User: How does this 63-residue minibinder sit on its target, an F420-dependent oxidoreductase from Actinomycetes?

Starting design: DPEELLELKDQLIDTVMISATKKVPPEEAQRIHDFLENSDYSSYEAIRRVVEELHERFGPLSR

Target: MSESRTPDSTPTADLLTPDLRRLLARPNPCVMATLRRDGSPVTVPTWYRLVGDRIHLNLDAGRVRLQHLRRDPRVALSVVEADDWYSHVSIQGRITEIAEDPDLSGIDALARHYTDQPYPVRDRARVDAWVEIERVHTWGSAARS

Predicted starting complex, target first:
Amino acid sequence: MSESRTPDSTPTADLLTPDLRRLLARPNPCVMATLRRDGSPVTVPTWYRLVGDRIHLNLDAGRVRLQHLRRDPRVALSVVEADDWYSHVSIQGRITEIAEDPDLSGIDALARHYTDQPYPVRDRARVDAWVEIERVHTWGSAARS
Amino acid sequence: DPEELLELKDQLIDTVMISATKKVPPEEAQRIHDFLENSDYSSYEAIRRVVEELHERFGPLSR
Repeated sequence: MSESRTPDSTPTADLLTPDLRRLLARPNPCVMATLRRDGSPVTVPTWYRLVGDRIHLNLDAGRVRLQHLRRDPRVALSVVEADDWYSHVSIQGRITEIAEDPDLSGIDALARHYTDQPYPVRDRARVDAWVEIERVHTWGSAARS
Repeated sequence: DPEELLELKDQLIDTVMISATKKVPPEEAQRIHDFLENSDYSSYEAIRRVVEELHERFGPLSR
């Protein structure tokens, strides 16, 4: 068991170790948590991608959890190795950028990553949302560096 | 709670589409999406009926 999180007072820790990047580079199961106005958490399974040092998410523009994120950008992610539940990462972060995805290239990047095909639904507005990672806890293969 | 019902709608659609994108052709995935987007989410009972009808119409998503 190892912890790869630094205290939040650490100026510029490299949170994305090679083993964590390898886990995040695979199209693993992911659950995201957002906060309602009263602070209570809501979770949903979702696709993600690691792009550079940020996590890429994409949402239908009509989703309630987008309203959550616009009000309170805090997000938590759990990413689990599909065949090994001990191998996972707990991520705390915040959305620092939300941008329209008018040509659907953002959702297509996620769909190709997970399914090798573009996203099938072409007639709905979507947004990209970018997570800056603030804290991680790694277990199993994600903790090996 | 009307906001909770919308959260359940959003969760159902998003998670069904995660599964369907991998399991069925794009035309079928679009039909599933259109069915879900046009269904009745006005109560928990209505949502149960949506899920039941989803399974009846589009059984390939069930395991």

Advisor: Along the binder's first helix, Glu7 meets target Arg36, Val42 and Val64, while Asp10 and Asp14 pair with target Arg63. Binder Gln11, Thr15, Ile18 and Thr21 follow the target from Thr43 to Trp47. The second helix lies against target Pro120, Val121 and Arg124. These structures are computed, so every binding effect is a prediction rather than a measurement.

User: What does Asp10Phe do to affinity?

Advisor: Binder Asp10 salt-bridges target Arg63 and hydrogen-bonds to the backbone of target Val64. The mutation sharply lowers predicted affinity. No reliable pose emerges, plausibly because phenylalanine adds bulk and can make neither polar contact. The starting design remains the template, the best so far.

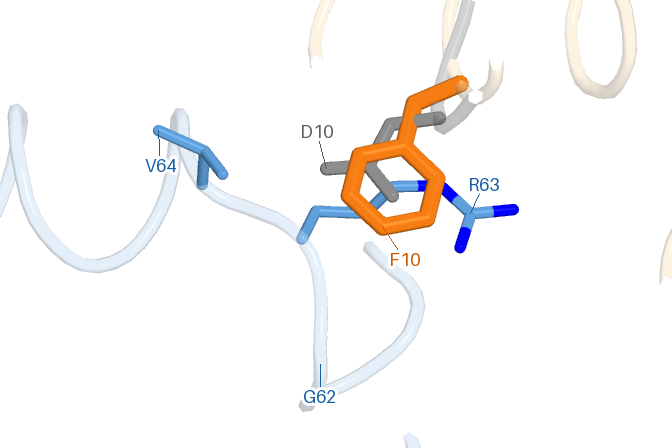
Asp10Phe near target Arg63 and Val64, with the old side chain gray, the new one orange and target residues blue. Only one of the repeated predictions is pictured each time, with dashes for its possible hydrogen bonds; the discussion ignores those that don't recur across predictions.

User: I'm thinking about Met17Tyr/Gln30Leu. Worth it?

Advisor: Binder Met17 grazes the target's Tyr119–Val121 loop, and Gln30 rests on target Val121. Probably not worth it, as predicted binding falls steeply. The tyrosine meets target Tyr119 and Pro120 and the leucine keeps Val121, but binder Ala29 loses target Pro120. The ring may disturb the fit, though either mutation could be responsible.

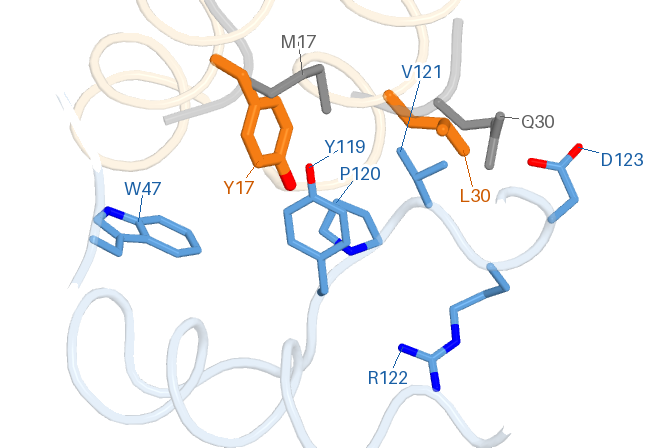
Met17Tyr/Gln30Leu beside target Tyr119, Pro120 and Val121.

User: Is Asp10Leu/His33Leu neutral for binding?

Advisor: Binder Asp10 holds target Arg63 and Val64, while His33 lies against target Val121 and Arg124. The pair is predicted to be very detrimental, leaving no dependable pose. Losing the aspartate's polar contacts may again matter, but this step doesn't separate the mutations.

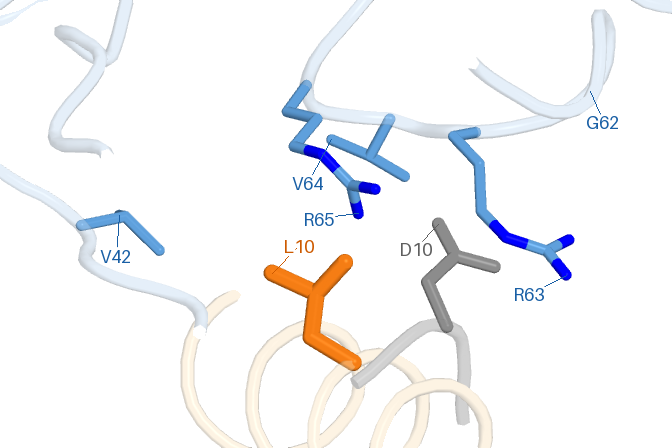
Asp10Leu, laid onto the earlier pose, near target Arg63, Val64 and Arg65.

User: Any binding benefit from Glu3Gly/Ala29Met?

Advisor: Binder Glu3 skims target Val64 and His68, and Ala29 sits on target Pro120. The pair is a predicted liability. Glycine makes no lasting contact, and methionine keeps target Pro120. Binder Thr21 loses that proline, while Ile18 gains target Pro45. Crowding by methionine or a helix loosened by glycine could explain the loss.

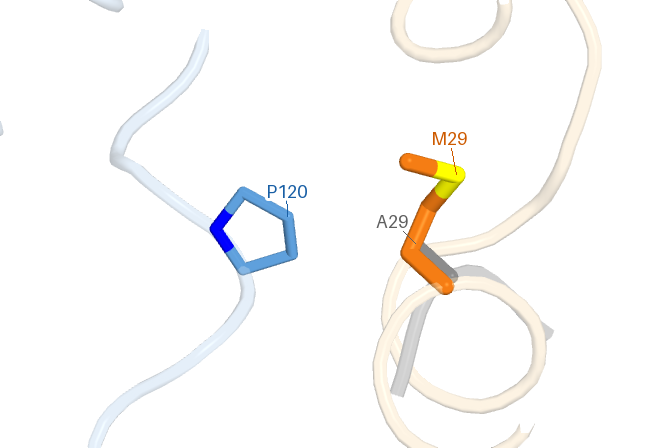
Ala29Met beside target Pro120.

User: Does Glu7Pro bind less well than the template?

Advisor: Binder Glu7 pairs with target Arg36 and touches Val42 and Val64. Yes, the variant is expected to bind far less well. Proline keeps only target Val42 and probably distorts the helix, outweighing binder Asp10's new bonds to target Arg65.

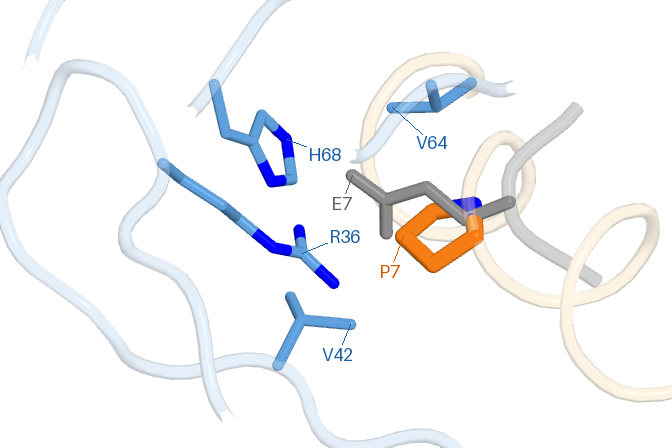
Glu7Pro near target Arg36, Val42 and Val64.

User: What does Met17Phe do to affinity?

Advisor: Binder Met17 only brushes the target's Tyr119–Val121 loop. Predicted affinity drops sharply. Phenylalanine presses on target Val121, and although some contacts form elsewhere, binder Thr15 and Thr21 lose target Pro45 and Trp47. Together with the tyrosine variant, this suggests a rigid ring here shifts the binder.

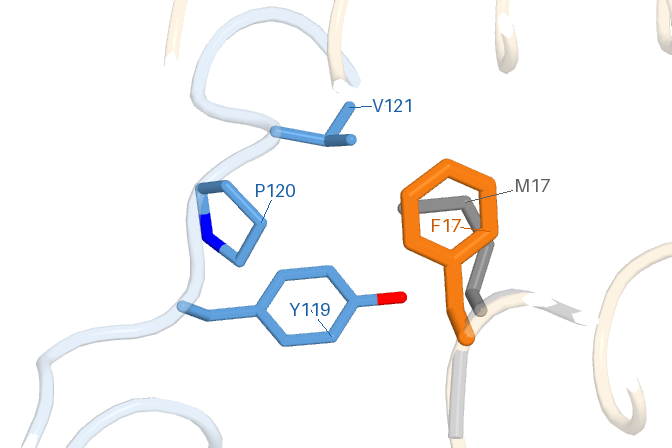
Met17Phe beside target Tyr119, Pro120 and Val121.

User: Would Lys22Pro be worthwhile?

Advisor: Binder Lys22 lightly touches target Tyr114 and Thr115. Not for binding, where no real change is expected. Proline settles against target Thr115, perhaps tolerated because it sits near the helix's end. The template keeps lysine.

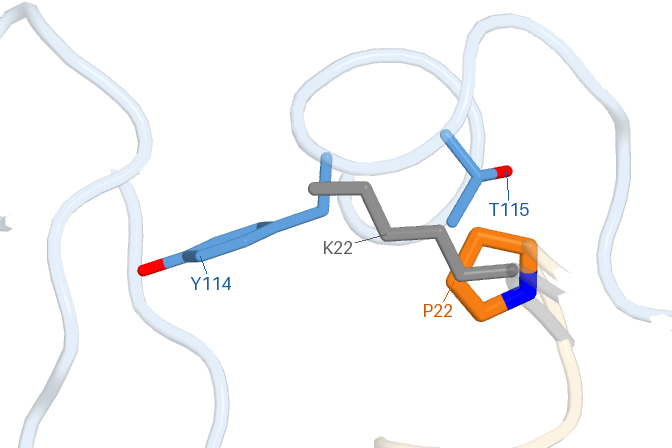
Lys22Pro beside target Tyr114 and Thr115.

User: Is Glu7Arg a neutral change?

Advisor: Binder Glu7 offsets target Arg36's charge beside Val42 and Val64. No, the swap is predicted to be severely detrimental. The binder finds no convincing placement, possibly because a long, positive side chain is repelled by target Arg36 and suits the valines poorly.

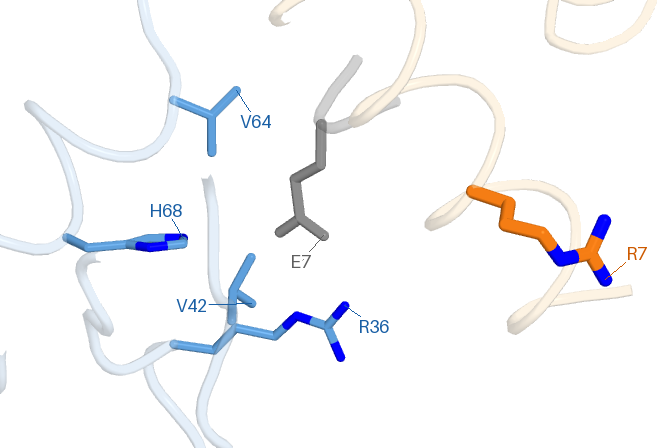
Glu7Arg, laid onto the earlier pose, near target Arg36, Val42 and Val64.

User: Does Gln30Arg bring any benefit?

Advisor: Binder Gln30, on the second helix, leans on target Val121. Yes, a binding benefit is predicted. Arginine lies against target Pro120 and hydrogen-bonds to its backbone. Binder Thr21 loses target Thr115, but Asp34 is no longer near the like-charged target Asp123. The new bond and reduced repulsion may both help. This becomes the template.

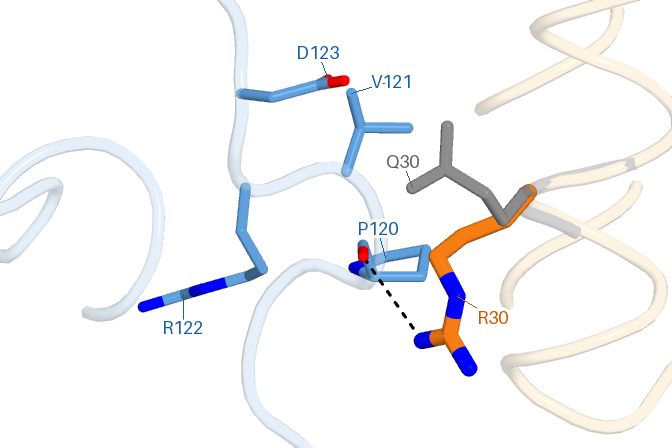
Gln30Arg near target Pro120, Val121 and Asp123.

User: Does Leu6Arg bind less well than this template?

Advisor: Binder Leu6 just grazes target Val64. No, predicted binding is about as good. Arginine also only grazes that valine, so little seems at stake. Leucine stays.

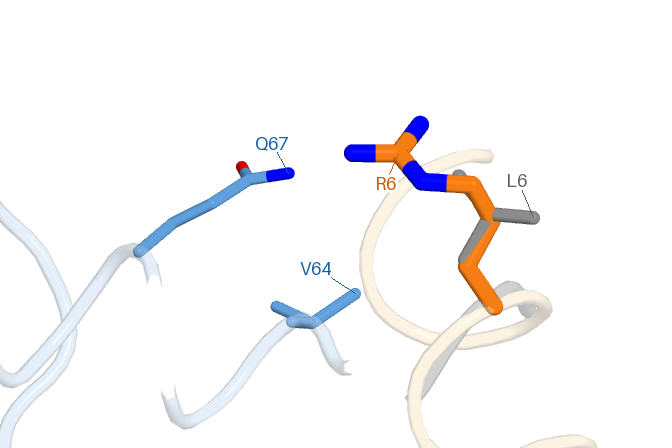
Leu6Arg near target Val64 and Gln67.

User: How does Glu37Trp affect affinity?

Advisor: Binder Glu37 salt-bridges target Arg63 and Arg124 but lies near the negative target Asp60. Predicted affinity holds steady. Tryptophan rests on target Arg124, and binder Ile18 gains target Pro45. Packing and relief from repulsion may offset the lost bridges. The template is unchanged.

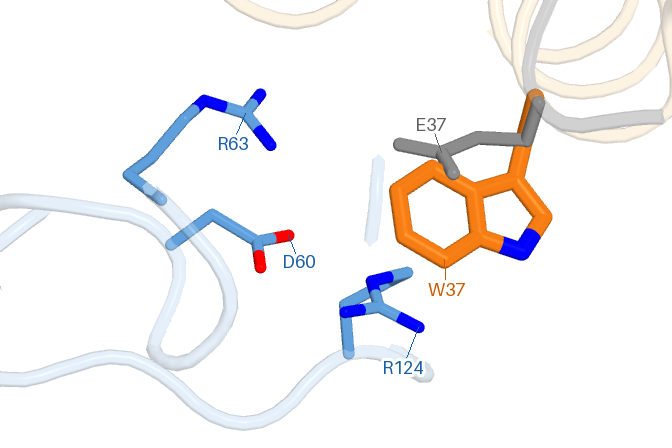
Glu37Trp among target Asp60, Arg63 and Arg124.

User: I'm considering Asp1Met/Glu7Ile. Worth it?

Advisor: Binder Asp1 has no stable contact, and Glu7 currently touches target Arg36 and Val64. Probably yes, since a gain in binding is predicted. Methionine stays unengaged, while isoleucine covers target Val42 and Val64. Binder Glu3 takes over the bridge to target Arg36 and Ile18 gains target Pro45, though Asp10 loses its bridge to target Arg63. Hydrophobic packing on the valines is the likeliest cause, but it isn't isolated. Both mutations join the template.

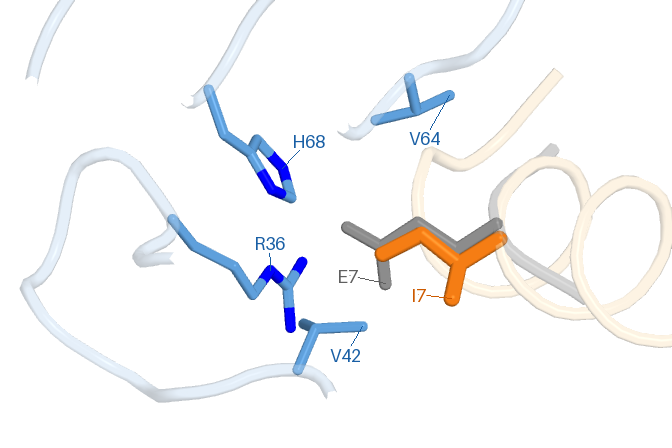
Glu7Ile near target Arg36, Val42 and Val64.

User: Is Ile7Trp/Thr21Val neutral?

Advisor: Binder Ile7 covers those two valines, and Thr21 meets target Trp47, Tyr119 and Pro120. No, the pair is detrimental to modelled binding. Tryptophan additionally reaches target Thr43, Val44, Arg65 and His68, while valine trades target Tyr119 for Thr115. More contact need not mean a better fit: the ring may be too large, or threonine's hydroxyl may be missed.

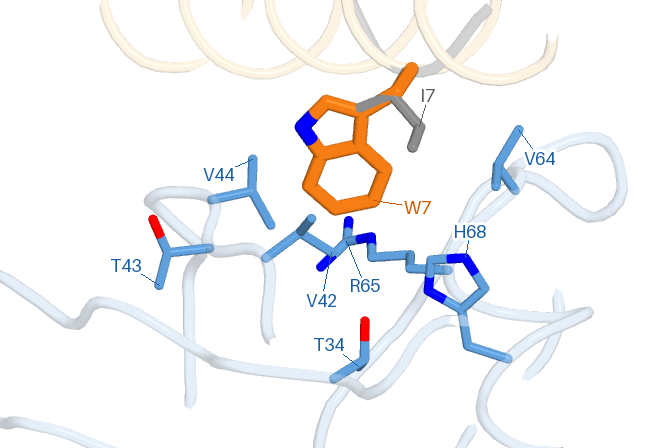
Ile7Trp among target Val42, Val44, Val64 and His68.

User: Any benefit from Glu3Leu/Ile7Glu?

Advisor: Binder Glu3 now bonds to target Arg36 and His68, beside Ile7 on the valines. None is predicted; the pair is a liability. Leucine touches only target Val64, and the restored glutamate bridges target Arg36 but misses Val42. The site seems to prefer charge at binder position 3 and a hydrophobic side chain at 7.

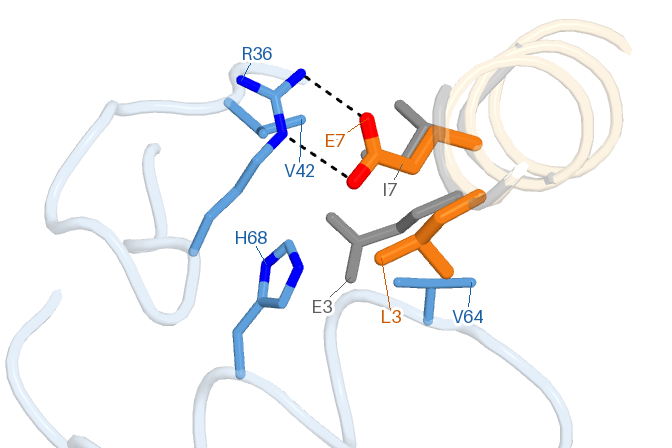
Glu3Leu/Ile7Glu near target Arg36, Val42, Val64 and His68.

User: Does Gln11Ile/Ile18Ala bind less well than the template?

Advisor: Binder Gln11 bonds to target Thr43's backbone and touches Val44, while Ile18 spans target Pro45 to Trp47. No, it is expected to bind about as well. Isoleucine keeps target Val44, and alanine keeps Trp47. Binder Thr21 and Lys22 gain target Thr115, perhaps compensating for lost contacts. Neither mutation is kept.

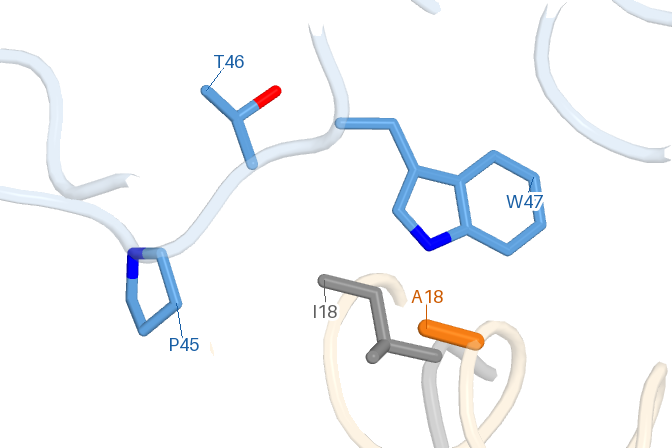
Ile18Ala beside target Pro45, Thr46 and Trp47.

User: What does Glu4Asp do to affinity?

Advisor: Binder Glu4 hardly reaches target Arg36. Nothing meaningful happens to predicted affinity. Aspartate forms a salt bridge with that arginine, which may add little because binder Glu3 already pairs with it. The template stands.

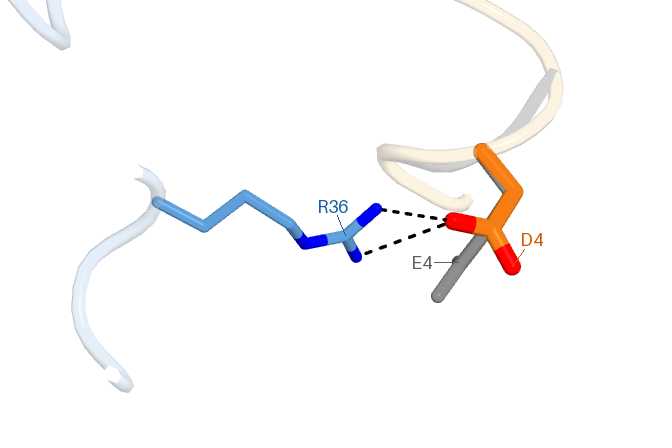
Glu4Asp beside target Arg36.

User: Is Leu6Arg worth it on the current template?

Advisor: Binder Leu6 now rests against target Val64. Not for binding, as no change is expected. Arginine preserves the contact, probably through the nonpolar part of its side chain. Leucine is retained.

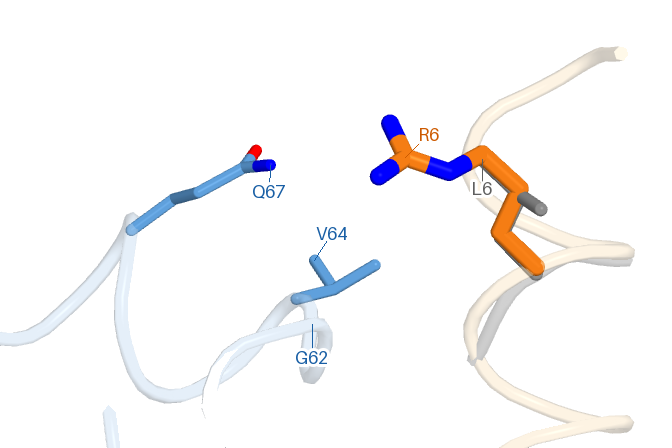
Leu6Arg near target Gly62, Val64 and Gln67.

User: Is Glu4Thr/Ala29Gly neutral for binding?

Advisor: Binder Glu4 brushes target Arg36, and Ala29 sits on target Pro120. No, it is predicted to be highly detrimental. Threonine still brushes the arginine, but glycine nearly loses the proline. Removing alanine's methyl group may cost both packing and helix stability despite contacts gained elsewhere, though threonine could also contribute.

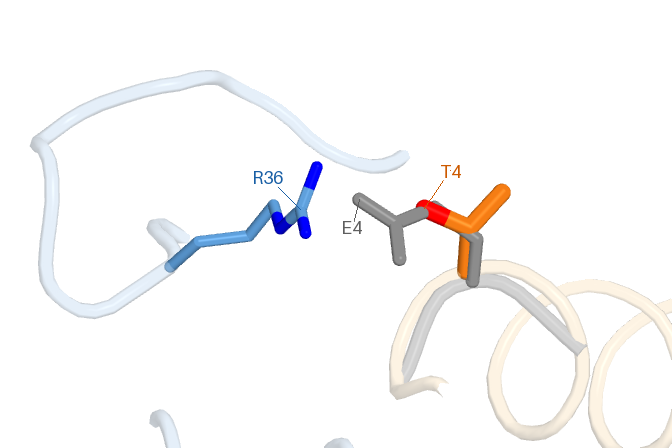
Glu4Thr beside target Arg36.

User: Any binding benefit from Ile18Lys/His33Tyr?

Advisor: Binder Ile18 covers target Pro45 to Trp47, and His33 meets target Val121 and Arg124. None; this step is a predicted liability. Tyrosine adds a hydrogen bond to target Arg124, but lysine loses target Pro45. Binder Arg30 also loses packing against target Pro120, and Glu37 its bridge to target Arg63. Charge on a largely nonpolar patch, or the larger ring displacing its neighbours, may be responsible.

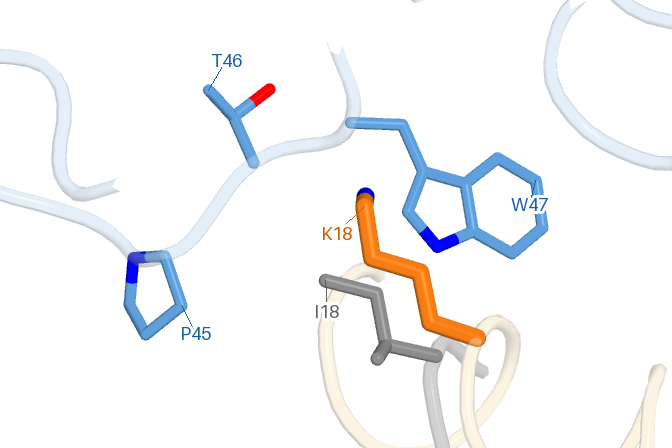
Ile18Lys beside target Pro45, Thr46 and Trp47.

User: Which design comes out best?

Advisor: The one carrying Asp1Met/Glu7Ile/Gln30Arg. It is predicted to bind far better than the start, with a confidently modelled interface.

Final design: MPEELLILKDQLIDTVMISATKKVPPEEARRIHDFLENSDYSSYEAIRRVVEELHERFGPLSR

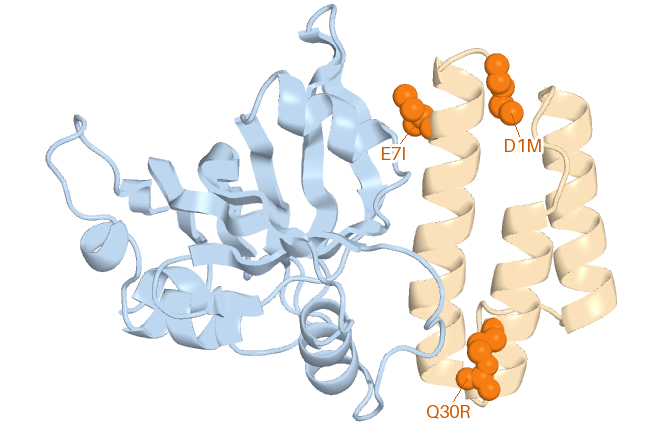
The final complex, with the target pale blue, the binder pale orange and the Asp1Met/Glu7Ile/Gln30Arg side chains as orange spheres.

User: So what does this target want from a binder?

Advisor: On the first helix, the predictions favor a medium-sized hydrophobic residue at position 7 against target Val42 and Val64, with glutamate at 3 serving target Arg36 and His68. They favor aspartate at 10, whose bond to target Val64's backbone persists even when its salt bridge goes. Binder Asp14 pairs with target Arg63 and Arg65, though no step tests it. On the second helix, they favor arginine at 30 and, less certainly, alanine at 29, both on target Pro120.

Binder positions 4, 6, 22 and 37 each tolerate a substitution without predicted gain, as do 11 and 18 together. The predictions argue against proline or arginine at 7, hydrophobic replacements at 10 and aromatic rings at 17. From paired mutations only, they also caution against tryptophan at 7, lysine at 18, and glycine or methionine at 29.